The target is the S-adenosylmethionine decarboxylase proenzyme from a Bdellovibrionales bacterium. Its binding site is a face of β-strands bordered by loops, and the binder is a 71-residue miniprotein that lays two helices across it.

Target sequence: METQEIGEHYLLEFIGCNVLRLQECETIRPALVRAAKAGNASIVGEQFHQFTPFGVTGVLLLAESHISIHTWPEHALAAVDIFTCGDTMNPDRIVRELREYLEATEVQIRIMKRTQRVPEDDYSISS

Starting binder: MRERFEEFLRVFREVLEEGKTDPNKLRIAEVLLSQVEYTWETMIAPEAPPDAEELKRELEEARRELEEVKQ

The predicted pose of the binder on its target:
Amino acid sequence: METQEIGEHYLLEFIGCNVLRLQECETIRPALVRAAKAGNASIVGEQFHQFTPFGVTGVLLLAESHISIHTWPEHALAAVDIFTCGDTMNPDRIVRELREYLEATEVQIRIMKRTQRVPEDDYSISS
Amino acid sequence: MRERFEEFLRVFREVLEEGKTDPNKLRIAEVLLSQVEYTWETMIAPEAPPDAEELKRELEEARRELEEVKQ
């Protein structure tokens, strides 16, 4: 029961997206930045790569967290990872902004908590 | 799928090289690799593509490269 929560991973699959909106960095980067800012994220770095003929991988680096996207235009799919730290970000807002941009027909959401166990060597004793 | 995977690994390695002297680039390399590892586990490995074992080995090597730079 003694765990320390340090963040949450929002693992998102946007399914049935508008394929044209998945193809190029020049449209995806500003959409991801806009979504991040709408969710109160403070961006400190970024890396985007344009795949051939289409497709994008991108990372927005935040002070102690990140948002990433990888698109598969041939499957009308975007995979997005939002790692949150603390209470200042609004990941639900980020998801809504991205869904609106991507025009996804379905969003599958999996939330995984990041925890840190208390060291247990001291605690392998009585009760 | 192999062509995109190879292109991804090339990008990852370029960012990782920059990460030897730029801590933000190192963090970005970690995120890039983690994203692909997750995709591998959830979308690629279950389909058992004909070259699955080779792709898995390349991914494991990329992870080792990242961990060496982090030391």

On binder helix 1, Arg4, Glu7, Phe8, Val11 and Val15 cover a stretch that includes the target's Trp72, Phe51, His49 and Gln47. On helix 2, Ile28, Val31 and Leu32 gather around target Val59, while Arg27 hydrogen-bonds to the backbone of a target loop.

All structures and changes in binding here are computed predictions, unconfirmed by measurement. Each variant is built on the best design so far, called the parent. Substitutions are always in the binder, and the residues they contact are the target's.

## Variant 1: S34A+M43F

Introduced into the starting design, S34A+M43F produces a predicted gain in binding. Met43 touches only target Leu77, whereas the phenylalanine ring also reaches Trp72. Elsewhere, binder Phe8 picks up target His70, and binder Tyr38 trades target Leu11 for Ala79 and a hydrogen bond to Glu13.

Position 34 has no steady contact before or after, but alanine favors helices and may stabilize helix 2. Either substitution could be responsible, and both pass into the new parent.

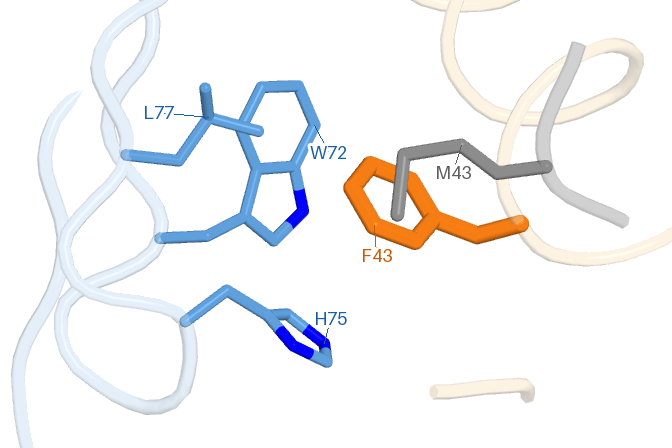
M43F near target Trp72 and Leu77, with the old binder laid onto the new pose, the old side chain gray, the new one orange and target residues blue. Throughout, dashed lines are the polar contacts of just the one model drawn; the text goes by what most predictions agree on, which may be fewer bonds.

## Variant 2: F8Y+R27E

F8Y+R27E seems to hurt predicted binding, so the parent stays. Tyr8 gains a hydrogen bond to target His70 but leaves Thr57. Glu27 still rests on Leu61, yet loses arginine's hydrogen bonds to the backbone of Leu62, Ala63 and Ser65. A carboxylate cannot donate to backbone carbonyls, which plausibly contributes to the loss.

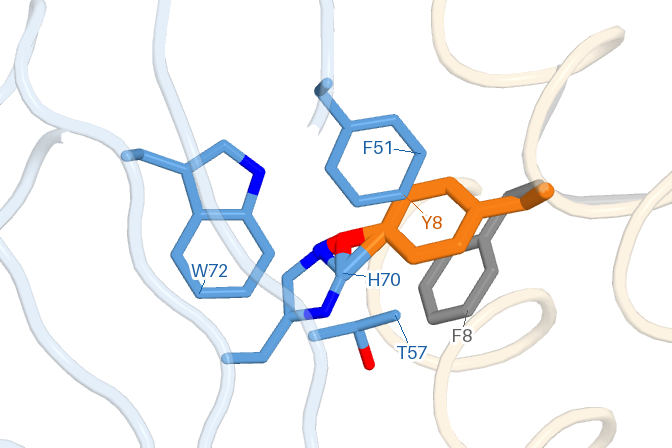
F8Y beside target Phe51, Thr57 and His70.

## Variant 3: Q35S+F43Y

The Q35S+F43Y variant is expected to bind about as well as the parent. The shorter Ser35 hydrogen-bonds to target His70 instead of Ser68. Tyr43 keeps Leu77 and bonds to Glu13 but gives up Trp72, and binder Tyr38 leaves target Ala79. These exchanges may roughly cancel, and neither substitution is kept.

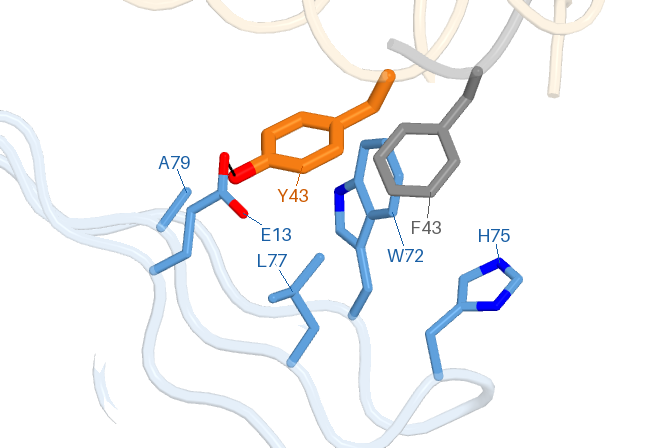
F43Y among target Glu13, Trp72, Leu77 and Ala79.

## Variant 4: V15A+F43Y

Owing to V15A+F43Y, the modelled complex weakens, and the pair is dropped. Val15 lies against target Gln47, which alanine hardly reaches. Tyr43 again bonds to Glu13, this time keeping Trp72 and losing Leu77. Since F43Y is tolerated alongside Q35S, the lost bulk at position 15 is the likelier cause.

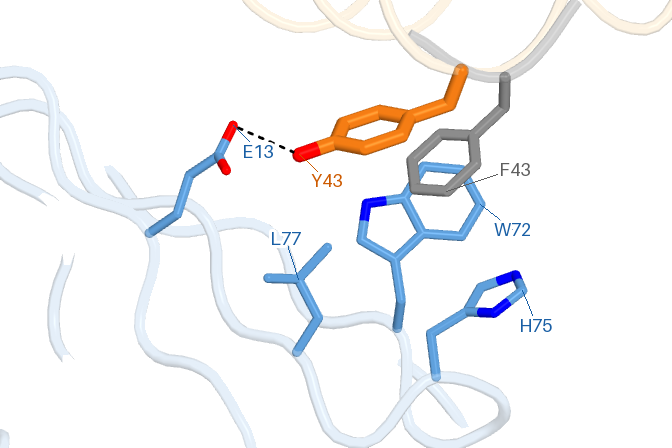
F43Y with target Glu13, Trp72 and Leu77.

## Variant 5: R4F+V11N

Predicted binding by R4F+V11N trails that of the parent, which is retained. Arg4 does two jobs: it lies against target Phe51 and Trp72, and its charged tip bonds to the Thr71 backbone and pairs with Glu74. Phenylalanine keeps the aromatic contacts and adds His70, but cannot supply those polar links. Asn11 touches His49 as valine does, so the contacts point more toward position 4.

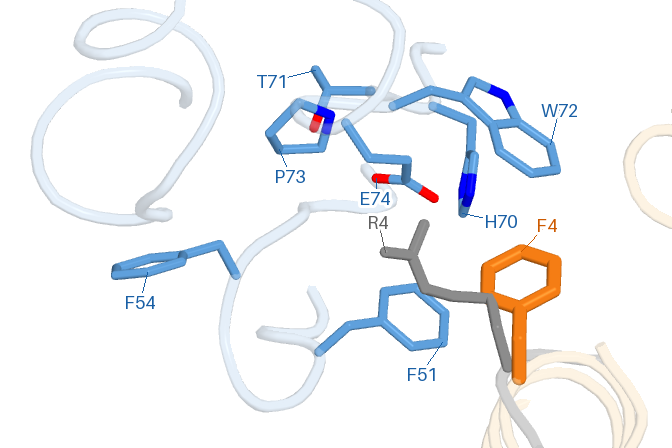
R4F amid target Phe51, His70, Thr71, Trp72 and Glu74.

## Variant 6: M1Y+R27L

Introduced into the parent, M1Y+R27L produces a computed loss in binding and is set aside. Tyr1 keeps methionine's contact with target Trp72 and adds a hydrogen bond to His75. Leu27 preserves the Leu61 contact but none of the backbone bonds. Both an acidic and a nonpolar replacement now accompany a loss, suggesting that Arg27 matters as a hydrogen-bond donor.

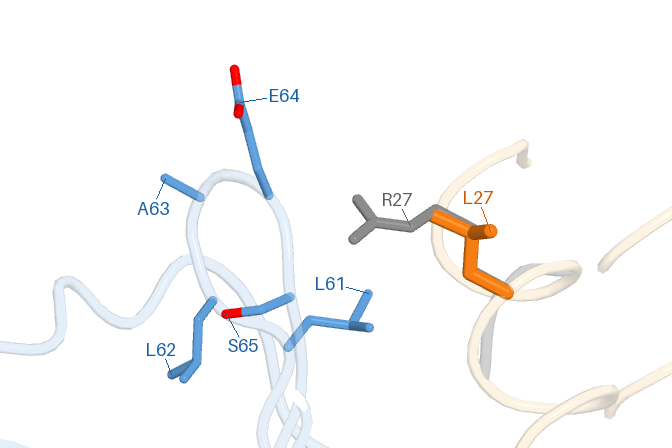
R27L beside the target segment from Leu61 to Ser65.

## Variant 7: F8K+F43L

F8K+F43L appears to hurt predicted binding badly, and the parent stands. Lys8 still touches target Phe51 and hydrogen-bonds to His70, but loses Thr57 and brings a charge into aromatic surroundings, where shedding water is probably costly. Leu43 holds Trp72 without Leu77, and binder Tyr38 loses target Ala79, so the damage may be shared.

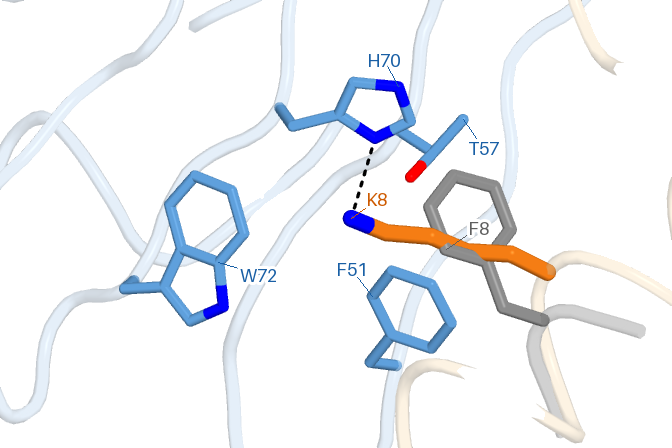
F8K near target Phe51, Thr57 and His70.

## Variant 8: R4I+Y38S

The R4I+Y38S variant is expected to bind far less tightly than the parent and is discarded. Ile4 only grazes target Phe51, with the rest of arginine's network gone. Ser38 makes no lasting contact, where tyrosine reaches Glu13 and Ala79. Removing a long side chain from each helix likely explains the size of the loss.

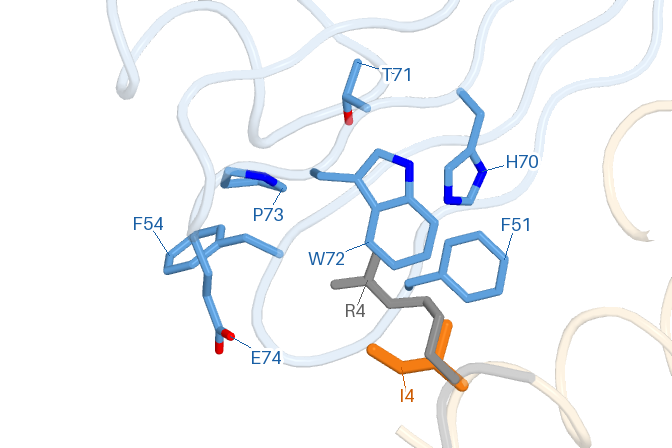
R4I with target Phe51, Thr71, Trp72 and Glu74.

## Variant 9: F8P+V11F

With F8P+V11F, the modelled complex weakens, so neither is kept. Phe11 extends from target His49 to Gln47 and Thr57, and binder Gln35 gains a bond to the target's Ile69 backbone. However, Pro8 loses Thr57 and His70, retaining only Phe51, which binder Arg4 no longer touches. Proline also lacks a backbone amide hydrogen and may distort helix 1.

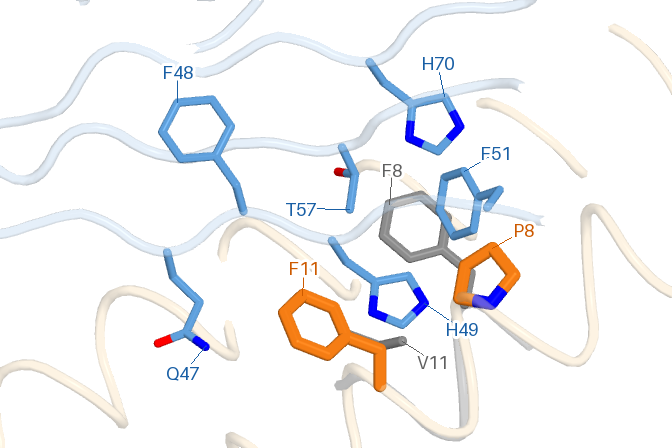
F8P+V11F facing target Gln47, His49, Phe51, Thr57 and His70.

## Variant 10: R4Q+F8Y

Computed binding by R4Q+F8Y falls short of the parent's, and the pair is dropped. Glutamine is polar, but shorter than arginine and uncharged, and it merely brushes target Trp72 and Glu74. Tyr8 again exchanges Thr57 for a hydrogen bond to His70. Polarity alone seems insufficient at position 4, although the tyrosine may carry its own cost.

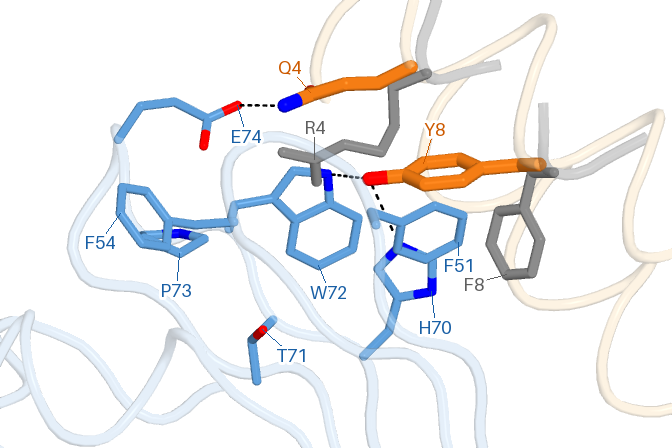
R4Q+F8Y near target Phe51, His70, Trp72 and Glu74.

## Variant 11: E7L+F43E

Introduced into the parent, E7L+F43E produces a large predicted loss and is rejected. The variant cannot be placed reliably on the target, so its contacts offer no explanation. On chemical grounds, leucine cannot replace the hydrogen bond from Glu7 to target His49, and glutamate is a poor match for the nonpolar Trp72 and Leu77.

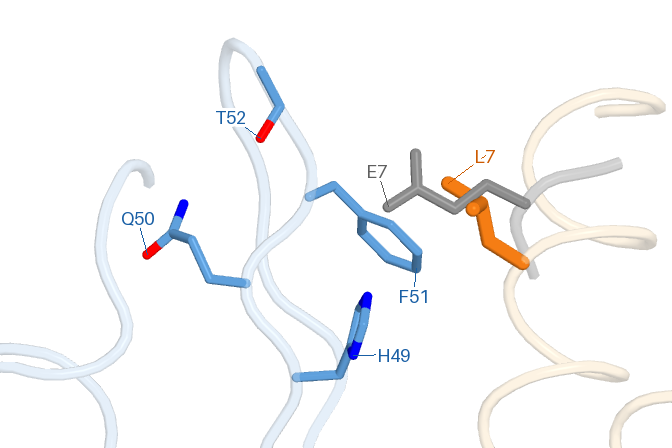
E7L with target His49 and Phe51.

## Variant 12: R4D+L32V

R4D+L32V seems to impair predicted binding, leaving the parent in place. Asp4 makes only glancing contact with target Phe51 and Thr52, and its negative charge cannot pair with Glu74. Val32 scarcely reaches Val59, against which the longer leucine sits. Both changes thin the interface, and either could account for the result.

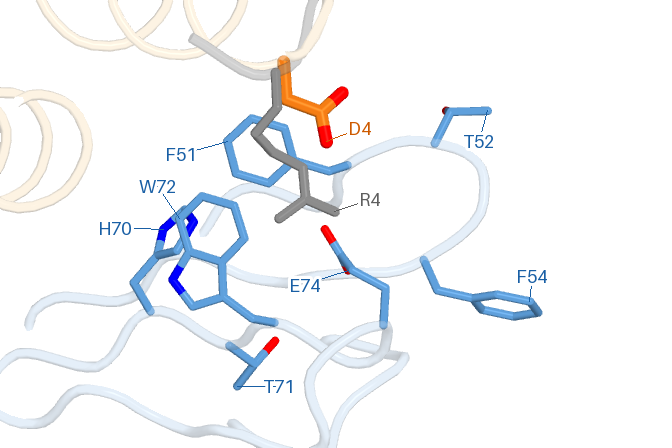
R4D near target Phe51, Thr52, Trp72 and Glu74.

## Variant 13: E7D+F8Y

The E7D+F8Y variant is predicted to bind less tightly than the parent and is not kept. Asp7 retains the charge and the contact with target Phe51 but, one methylene shorter, loses the bond to His49. Tyr8 here touches Phe51, Thr57 and Trp72, leaving His70. Reach may matter at position 7, though F8Y has accompanied a loss with each of its partners.

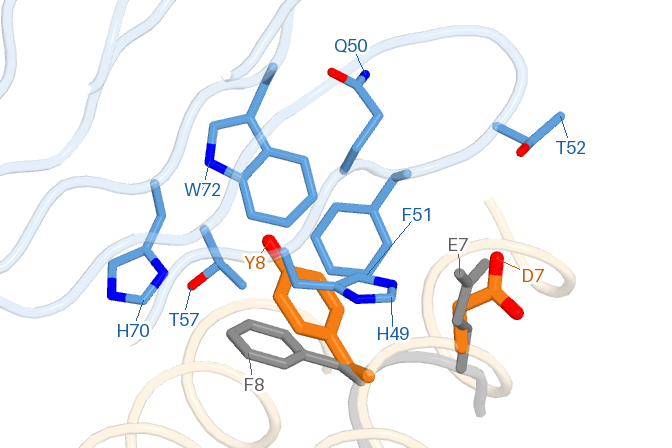
E7D+F8Y beside target His49, Phe51, Thr57, His70 and Trp72.

## Variant 14: F8M+F43M

Owing to F8M+F43M, the modelled complex strengthens, and this variant becomes the parent. Met8 keeps target Phe51 and His70 but not Thr57. Position 43 returns to methionine, holding Trp72 but not Leu77. Binder Gln35 gains a hydrogen bond to the target's Ile69 backbone, while binder Tyr38 leaves Ala79.

These mostly reduced contacts do not readily explain the gain. Flexible, unbranched methionine may let the helices settle better against the strands, but neither substitution can be credited alone.

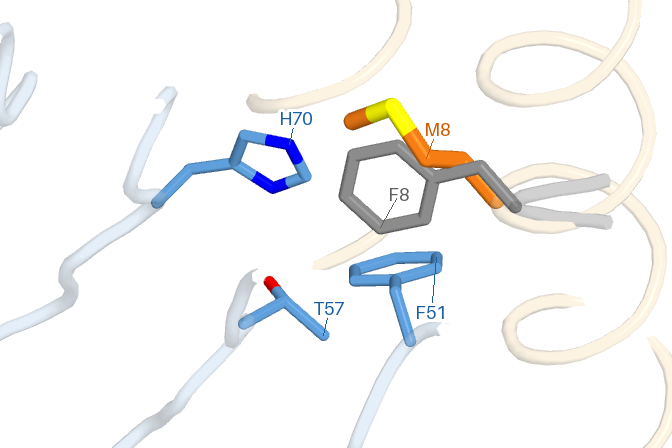
F8M with target Phe51, Thr57 and His70.

## Variant 15: M8V+L32Y

Predicted binding by M8V+L32Y lags far behind that of the new parent, which stays. Val8 keeps target Phe51 but loses His70, while Tyr32 adds Thr57 to its Val59 contact. Hydrogen bonds from binder Arg4 to target His70 and from binder Tyr38 to target Glu13 also disappear. Shrinking one side chain and enlarging another may shift how the helices sit.

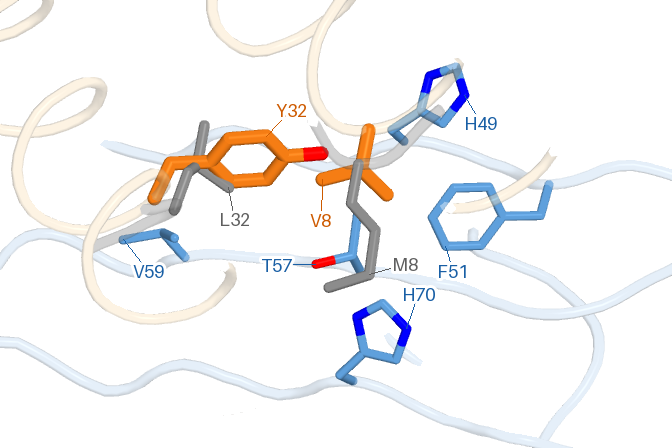
M8V+L32Y facing target Phe51, Thr57, Val59 and His70.

## Variant 16: M8I+V15A

Placed in the parent, M8I+V15A produces a large computed loss and is discarded. Ile8 touches target Phe51 and His70 as methionine does, yet binder Arg4 loses its bond to His70. That also happens in the Val8 variant, hinting that β-branched residues fit poorly here. Ala15 loses Gln47, consistent with the earlier suspicion that alanine is too small.

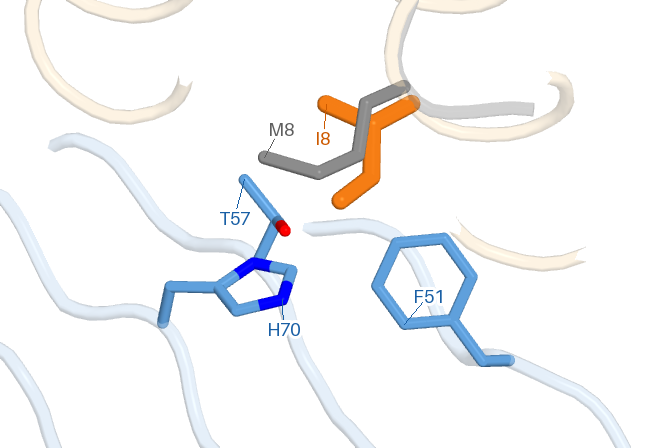
M8I beside target Phe51, Thr57 and His70.

## Variant 17: V11N+K25S

V11N+K25S seems neutral for predicted binding, and the parent is unchanged. Asn11 stays against target His49 and gains a hydrogen bond to Gln47, while Ser25 loses lysine's bond to that same residue. One bond may compensate for the other. This tolerance also supports R4F as the main liability in variant 5, although the parents differ.

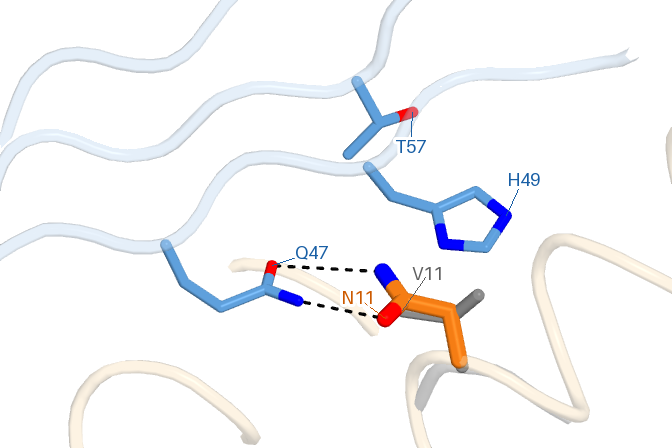
V11N near target Gln47, His49 and Thr57.

## Variant 18: V15T+T39N

The V15T+T39N variant is expected to bind less tightly than the parent and is not kept. Thr15 replaces valine's packing against target Gln47 with a hydrogen bond. Asn39 barely reaches Trp72, on which threonine rests, and binder Met1 and Arg4 lose that ring too. The new bond apparently does not repay the lost packing.

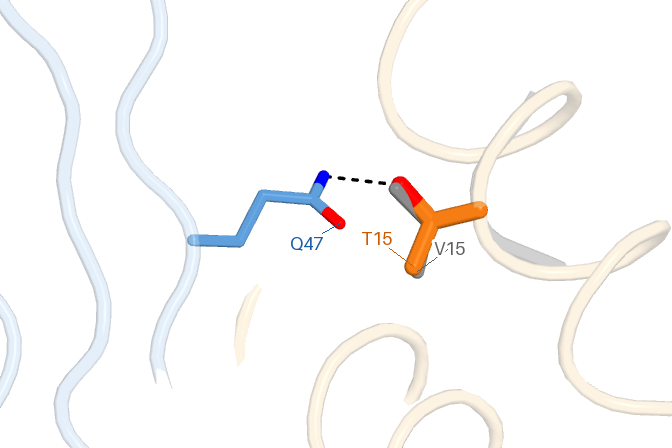
V15T beside target Gln47.

## What the target wants

The best design is variant 14, with a confidently modelled interface and predicted binding far better than the starting design's. Because position 43 has reverted, it differs from the start only by F8M+S34A.

Final binder: MRERFEEMLRVFREVLEEGKTDPNKLRIAEVLLAQVEYTWETMIAPEAPPDAEELKRELEEARRELEEVKQ

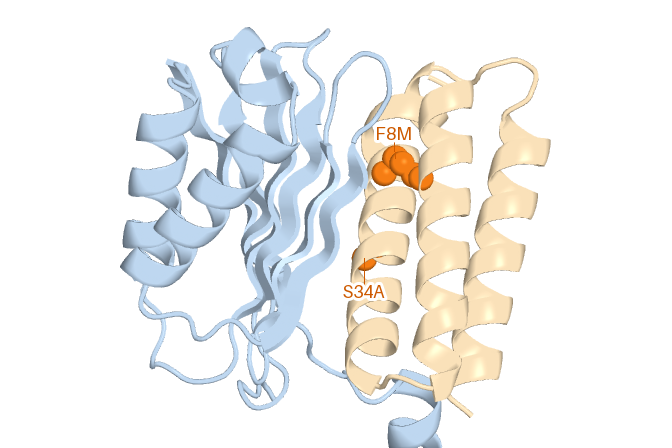
The whole final complex, with the target pale blue, the binder pale orange and the side chains that differ from the start as orange spheres.

Substitutions come in pairs throughout, so preferences at single positions are inferences. Around the target's Phe51, His70 and Trp72, the predictions favor arginine at binder position 4, combining packing with hydrogen bonds, and flexible, nonpolar methionine at 8. Binder Thr39 and a methionine or aromatic residue at 43 help cover Trp72. Binder Ile28, Val31 and Leu32 provide a nonpolar surface for target Val59, Val15 supplies bulk against target Gln47, and Ala34 may support the helix.

The favored polar side chains are long: binder Arg27 for the target backbone at Leu62, Ala63 and Ser65, Glu7 for target His49, and Tyr38 for target Glu13. Binder positions 11, 25 and 35 appear more tolerant of polar exchanges. The predictions disfavor replacing either interface arginine, shortening residues 7, 15, 32 or 38, placing a charge at 8 or 43, and putting proline, tyrosine or a β-branched residue at 8. On this surface, a new hydrogen bond alone is no assurance of tighter predicted binding.